# Designing a nanobody against tRNA-(guanine-N1)-methyltransferase

The target is tRNA-(guanine-N1)-methyltransferase.

Target sequence: MAEFIEAAALAQLRDPGLAPTFPKGLPVLLIKKNGALFALENRCPHLGCPLTLGSLDGDVLTCPCHDWRFDIRSGRFLDAPELGLKIYRTRIAEGKIFVEV

Starting nanobody, numbered sequentially: QVQLQESGGGLVQAGGSLRLSCAASGSIFRINFMGWYRQAPGKEREFVAGINYLGTISYADSVKGRFTISRDNDTVYLQMNSLKPEDTAVYYCAAYAILPEDLRPEHQYWGQGTQVTVSS

Backbone model:
């Protein structure tokens, strides 16, 4: 059963910023941008490259290994939208970020 | 390039305690996560406890309140109290690390595993 798991303190994330987190050991990338939070599967569907050291330009996350580009709101791969990153729900409570995993 | 060395497993009676440790060594830029997984015979490997580079800790529901993870530099510890026979498994240390010569991908590493056996 999915539940909200503490992933990070809100103050620990830069805005804009990417942070690798591991709620229940599951690699989830947190993205903070303009006060909004996004949580995405931290494993590129291409060859499994983590997106931790990727780049963010607007709503486009670029994988650092082979430059696959993803929309952070939908998780979709821009070149073939049937591929993508799983999106996780987030909550903020008491200065902490929780991810539903 | 990164080696994980586990220790502390063994045989213990139900209700007893064990302390596992796992030391990471090698050429490491940053360890983003260290944690413990376990695998009982005939079952899939499952998450037990982990701590990320920001200090956030998470536990599997089955071990909350009984197990405590802590980290000192590149060594992670798992204090296991109130052990039950269902805790019997091979416990694996895992880490996600960034290496100095390749800062783009984050690499995942596993230890060799240490047997924990809890007799009733």
């Amino acid at each position: 059963m999915a539940e909200f798991i503490e992933a990070a303190a809100l103050a620990q994330l830069r805005d804009p910023g990417l942070a690798p987190t591991f709620p229940k050991g599951l690699p989830v990338l947190l993205i903070k941008k303009n006060g909004a939070l996004f949580a995405l599967e931290n494993r590129c569907p291409h060859l499994g490259c983590p997106l931790t050291l990727g780049s963010l330009d607007g709503d486009v996350l670029t994988c650092p290994c082979h430059d696959w580009r993803f929309d952070i709101r939908s998780g979709r791969f821009l070149d073939a939208p049937e591929l993508g990153l799983k999106i996780y729900r987030t909550r903020i409570a008491e200065g902490k970020i929780f991810v539903e995993v | 390039q990164v080696q994980l060395q586990e220790s502390g497993g063994g045989l213990v009676q139900a209700g007893g305690s064990l302390r596992l440790s796992c030391a990471a060594s090698g050429s490491i830029f940053r360890i983003n996560f260290m944690g413990w997984y376990r695998q009982a015979p005939g079952k899939e490997r499952e998450f037990v406890a982990g701590i990320n580079y920001l200090g956030t800790i998470s536990y599997a529901d089955s071990v909350k309140g009984r197990f405590t993870i802590s980290r000192d530099n590149d060594t992670v510890y798992l204090q296991m109290n109130s052990l039950k026979p269902e805790d019997t498994a091979v416990y694996y240390c895992a880490a996600y690390a960034i290496l100095p010569e390749d800062l783009r991908p984050e690499h995942q590493y596993w230890g060799q595993g240490t047997q924990v056996t809890v007799s009733s």

All structures and binding effects described here come from computation, not measurement.

## The CDR loops and the target's backbone

The binder's CDR3 residues Arg104 and Glu106 hydrogen-bond to target Pro64's backbone and Thr52, respectively. What is the expected binding outcome of Arg104→Leu/Glu106→Trp?

Prediction: Probably much weaker binding than the starting design, with no reliable pose. Losing arginine's reach toward Pro64 may contribute, but the substitutions cannot be judged separately.

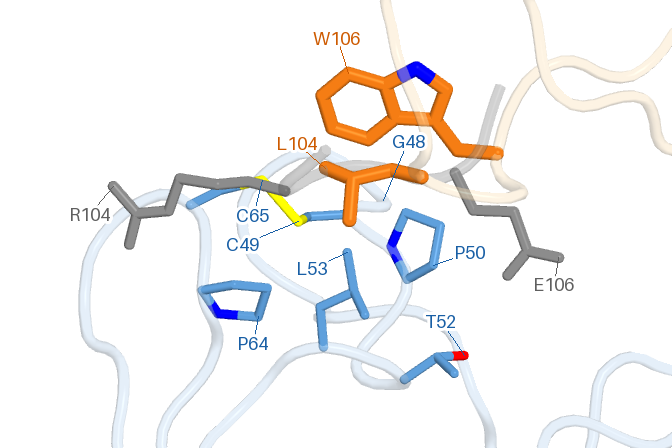
Arg104→Leu/Glu106→Trp near target Pro50, Thr52 and Pro64, with old side chains gray, new ones orange and target residues blue. Dashes in these pictures mark polar contacts in a single prediction; the discussion ignores those that don't recur across predictions.

In CDR2, Thr56 rests against target Glu6 and Ala7, and Ser58 hydrogen-bonds to target Lys24's backbone. What consequence does Thr56→Val/Ser58→Val have for binding?

Prediction: Binding becomes far weaker, and the placement is uncertain. A plausible cause is that valine at 58 has no polar group to offer that backbone.

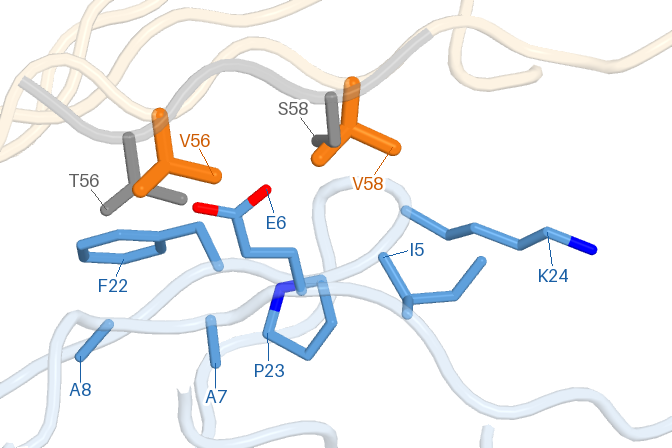
Thr56→Val/Ser58→Val beside target Glu6, Ala7 and Lys24.

CDR1's Asn32 touches target Pro20 and Phe22, while CDR2's Tyr53 meets Pro20 and Thr56 meets Glu6 and Ala7. How does Asn32→Leu/Tyr53→Phe/Thr56→Ile alter the interaction?

Prediction: It is greatly diminished. Ile56 adds target Ala8, but Leu32 misses Pro20. Elsewhere, binder Leu54 and Arg104 lose hydrogen bonds and Asp61 loses its salt bridge to target Lys24, suggesting a shifted fit.

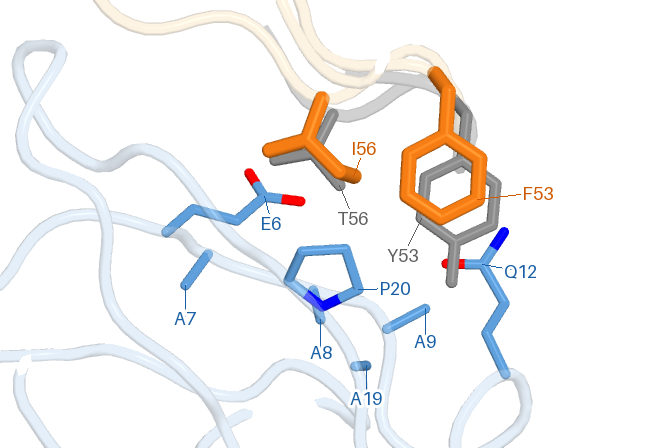
Tyr53→Phe/Thr56→Ile near target Glu6, Ala7, Ala8 and Pro20.

## CDR3 and CDR1

Binder Leu103 only grazes target Leu53, whereas Glu106 contacts target Pro50 and Thr52. Is binding preserved, improved or reduced following Leu103→Arg/Glu106→Gly?

Prediction: Sharply reduced, without a dependable pose. Glycine removes the side chain lying against Pro50 and may also loosen the loop.

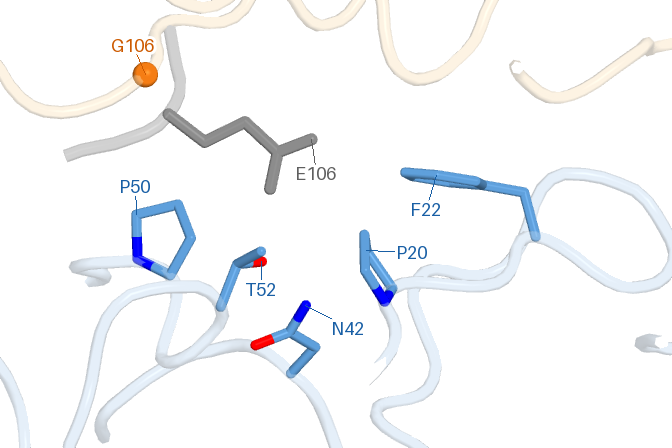
Glu106→Gly, overlaid on the earlier pose, near target Pro50 and Thr52.

CDR3's Tyr96 lies against target Phe22 and Pro27, and Leu103 brushes target Leu53. What binding outcome is expected from Tyr96→Phe/Leu103→Asn?

Prediction: Probably a large loss, with no trustworthy placement. The earlier contacts do not explain it, since phenylalanine keeps the ring and Leu103 contributes little directly.

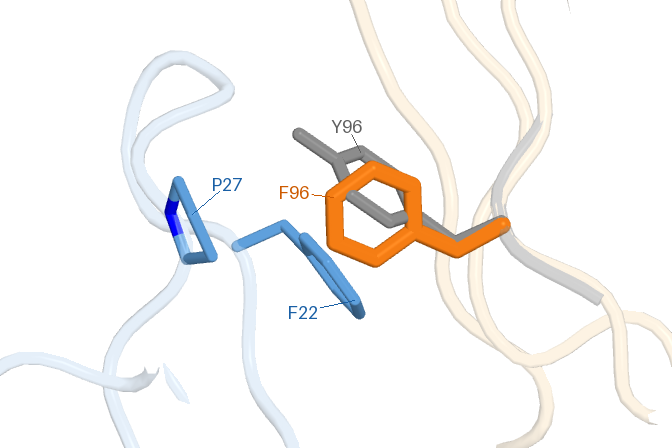
Tyr96→Phe, overlaid on the earlier pose, beside target Phe22 and Pro27.

Binder Asn32 contacts target Pro20 and Phe22, and Arg104 engages target Pro64. What does Asn32→Ile/Arg104→Met do to binding?

Prediction: Binding becomes weaker. Ile32 keeps both partners, but Met104 finds no stable contact and binder Phe33 leaves target Gly25. The lost Pro64 contact is a likely contributor. The starting design remains the running best.

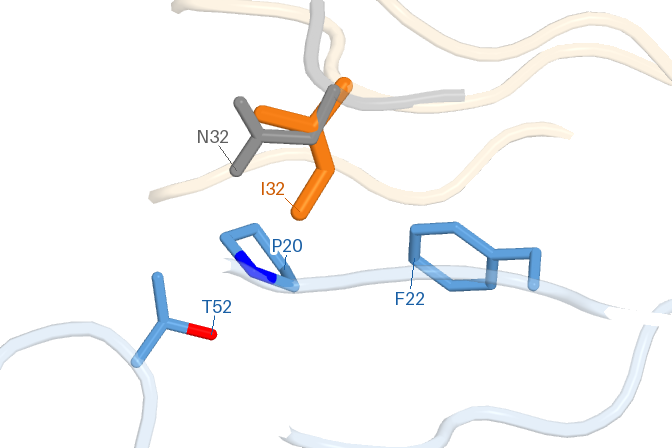
Asn32→Ile near target Pro20, Phe22 and Thr52.

## CDR2 and CDR3

Binder Thr56 meets target Glu6 and Ala7, Ser58 bonds to Lys24's backbone, and CDR3's Pro105 touches target Cys65. How does Thr56→Val/Ser58→Asn/Pro105→Trp change the interaction?

Prediction: It is enhanced, and this mutant becomes the running best. Val56 keeps threonine's partners. Asn58 touches target Ile5 and hydrogen-bonds to the backbones of both Glu6 and Lys24, while Trp105 spreads across target Leu47, Gly48, Cys49 and Cys65.

The bridging amide and broad ring probably outweigh the losses, which include Glu106's bond to target Thr52. Val56's presence here also points to Val58 as the earlier liability.

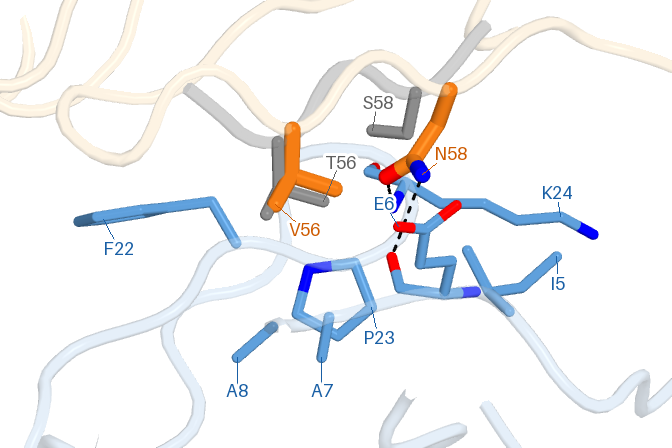
Thr56→Val/Ser58→Asn beside target Ile5, Glu6, Ala7 and Lys24.

In the running best, Tyr53 hydrogen-bonds to target Pro20's backbone, Arg104 rests on Pro64, and Glu106 touches Phe22 and Pro50. Does Tyr53→Phe/Arg104→Phe/Glu106→Trp preserve, improve or reduce binding?

Prediction: It reduces binding greatly. Trp106 adds target Pro20, Pro27 and Asn42, but Phe53 loses the hydrogen bond, Phe104 trades Pro64 for target Leu53, and binder Leu54 leaves target Gln12. The extra packing apparently cannot compensate.

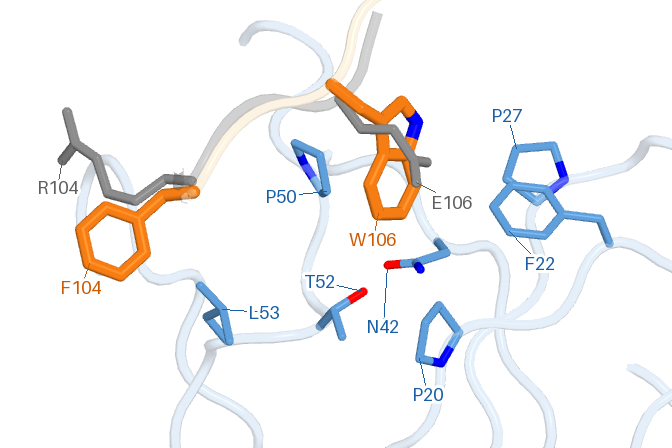
Arg104→Phe/Glu106→Trp near target Phe22, Pro27, Pro50 and Leu53.

Binder Tyr53 holds target Pro20, and Tyr96 spans target Phe22 and Pro27. What is the expected effect of Tyr53→Gln/Tyr96→Thr?

Prediction: Probably much weaker binding. Gln53 scarcely reaches Pro20, and Thr96 keeps only Phe22. Neither seems able to replace an aromatic face, which suits the rings of proline and phenylalanine.

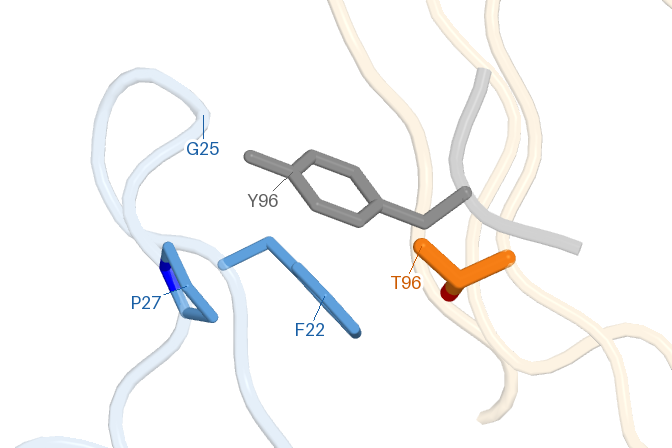
Tyr96→Thr near target Phe22, Gly25 and Pro27.

## The target's Pro20–Pro27 stretch and cysteine loops

CDR1's Phe33 sits against target Phe22 and Gly25, and CDR3's Arg104 against target Pro64. What consequence does Phe33→Tyr/Arg104→Glu have?

Prediction: Binding becomes much weaker, with the pose unresolved. The added hydroxyl may crowd position 33, or the shorter, oppositely charged glutamate may not suit 104.

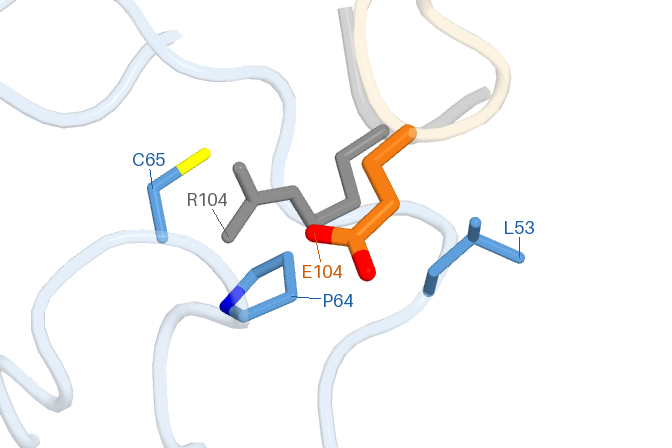
Arg104→Glu, overlaid on the earlier pose, near target Leu53, Pro64 and Cys65.

Binder Tyr53 bonds to target Pro20, Leu54 packs and backbone-bonds with target Gln12, and Trp105 covers Leu47 through Cys49 and Cys65. How does Tyr53→Ser/Leu54→Ile/Trp105→Tyr alter the interaction?

Prediction: It is severely diminished, and no convincing pose emerges. Smaller side chains at 53 and 105 probably cover less surface, though isoleucine's different branching could also matter.

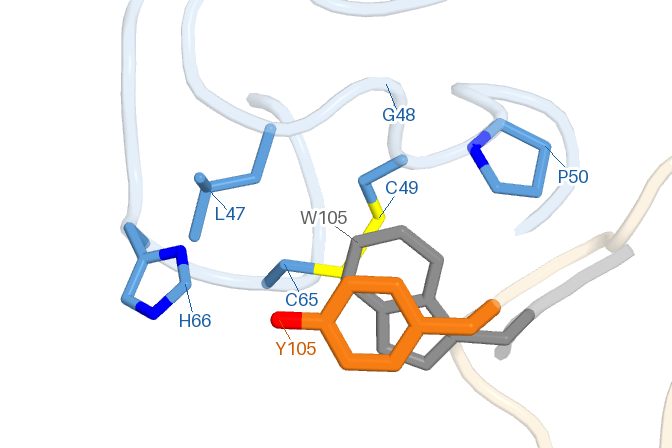
Trp105→Tyr beside target Leu47, Gly48, Cys49 and Cys65.

Binder Tyr53 bonds to target Pro20, Asn58 bridges Glu6 and Lys24, and Trp105 lies across the cysteine loops. Is binding preserved, improved or reduced after Tyr53→Phe/Asn58→Ser/Trp105→Arg?

Prediction: Greatly reduced. Phe53 packs without its hydrogen bond, Ser58 retains only Lys24, and Arg105 just skims target Leu53 and Cys65. Three anchors appear to weaken together.

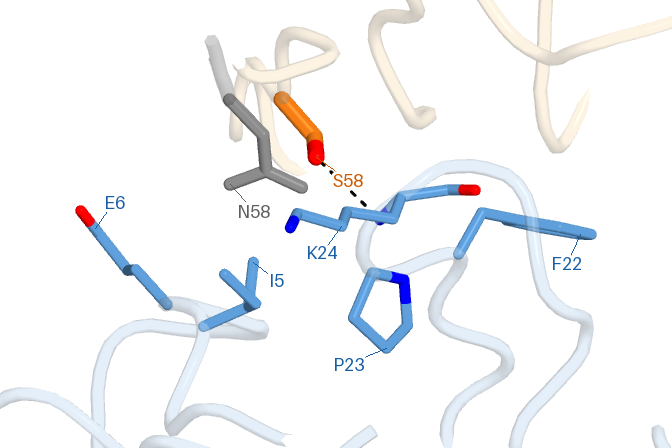
Asn58→Ser near target Ile5, Glu6 and Lys24.

## Around target Phe22

Binder Asn32 and Tyr96 both touch target Phe22, with Tyr96 also reaching Pro27, while Leu103 grazes target Leu53. What outcome is expected for Asn32→Asp/Tyr96→Leu/Leu103→Val?

Prediction: Probably far weaker binding, in no well-defined pose. Adding a charge and removing a ring beside nonpolar Phe22 could both be costly.

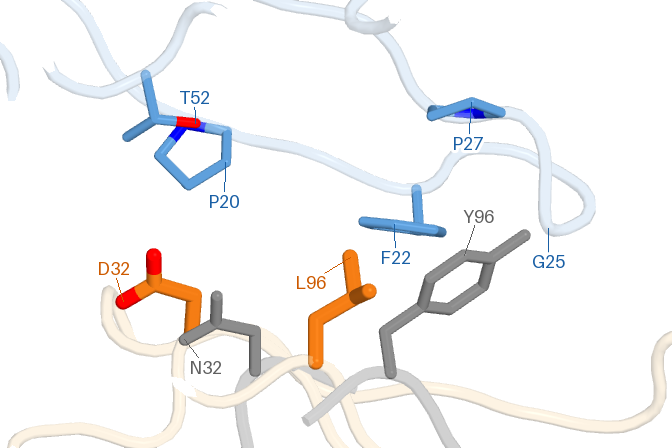
Asn32→Asp/Tyr96→Leu near target Pro20, Phe22 and Pro27.

CDR2's Asn52 lightly touches target Ala7, Thr21 and Phe22, and CDR3's Glu106 lies against Phe22 and Pro50. What consequence does Asn52→Asp/Glu106→Phe have for binding?

Prediction: Binding becomes stronger, and both substitutions join the running best. Phe106 adds target Pro27, and binder Tyr53 now reaches Phe22. Asp52 stays peripheral, so the likelier explanation, though not isolated, is a ring replacing a carboxylate on a nonpolar patch.

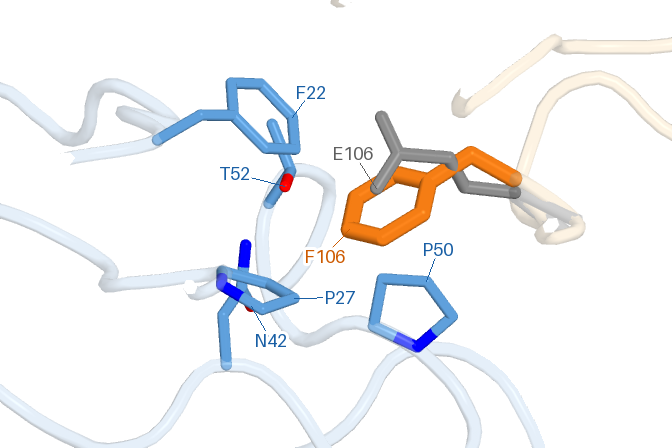
Glu106→Phe among target Phe22, Pro27 and Pro50.

In CDR1, Arg30 has no persistent target contact, and Asn32 touches only target Phe22. How does Arg30→Ser/Asn32→Tyr affect the interaction?

Prediction: It is enhanced, and both substitutions carry forward. Tyr32 covers target Pro20 as well as Phe22, plausibly extending the aromatic packing. Ser30 makes no lasting contact, although an indirect contribution remains possible.

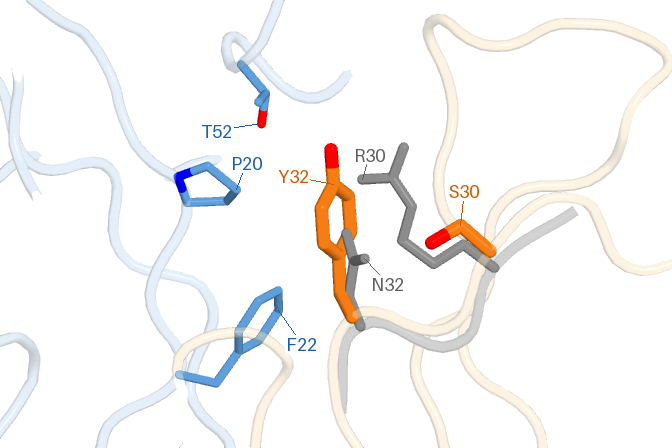
Arg30→Ser/Asn32→Tyr near target Pro20 and Phe22.

Binder Asp52 skims target Ala7 and Phe22, Asn58 bridges Glu6 and Lys24, and Tyr96 meets Phe22 and Pro27. Does Asp52→Tyr/Asn58→Arg/Tyr96→Leu preserve, improve or reduce binding?

Prediction: It reduces binding sharply and leaves the placement in doubt. The bulkier CDR2 residues may crowd the target's backbone, while Leu96 again gives up a ring.

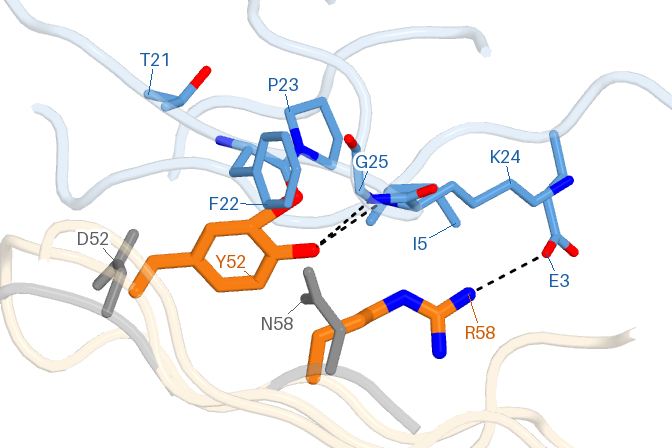
Asp52→Tyr/Asn58→Arg near target Ile5, Phe22 and Lys24.

## The whole interface

The best design overall carries Arg30→Ser/Asn32→Tyr/Asn52→Asp/Thr56→Val/Ser58→Asn/Pro105→Trp/Glu106→Phe. It is predicted to bind far better than the start, with a confidently modelled interface.

Final sequence: QVQLQESGGGLVQAGGSLRLSCAASGSIFSIYFMGWYRQAPGKEREFVAGIDYLGVINYADSVKGRFTISRDNDTVYLQMNSLKPEDTAVYYCAAYAILPEDLRWFHQYWGQGTQVTVSS

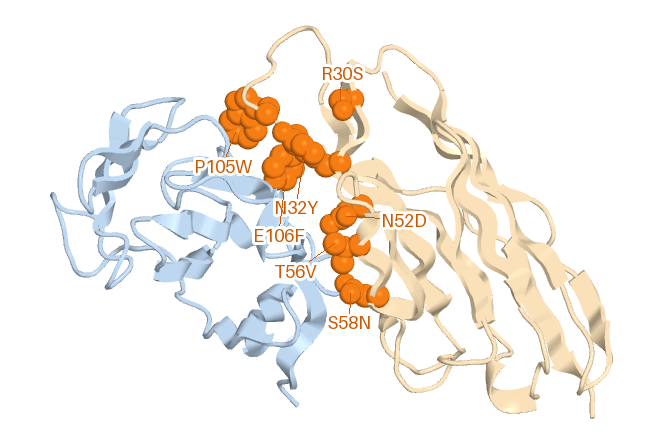
The final complex, with the target pale blue, the binder pale orange and side chains that differ from the start as orange spheres.

The predictions favor aromatic side chains around target Phe22 and the nearby Pro20, Pro27 and Pro50, supplied by binder Tyr32, Phe33, Tyr53, Tyr96 and Phe106. They also favor tryptophan at 105 across target Cys49 and Cys65, and arginine at 104 beside Pro64.

In CDR2, the favored design pairs nonpolar Leu54 and Val56 with groups that bond to the target's backbone: Tyr53's hydroxyl at Pro20 and Asn58's amide at Glu6 and Lys24.

The predictions discourage replacing Tyr53, Tyr96, Leu103 or Arg104, shrinking Trp105, or placing valine or arginine at 58. Every such mutant fares worse, although each carries other substitutions too, so individual blame remains an inference.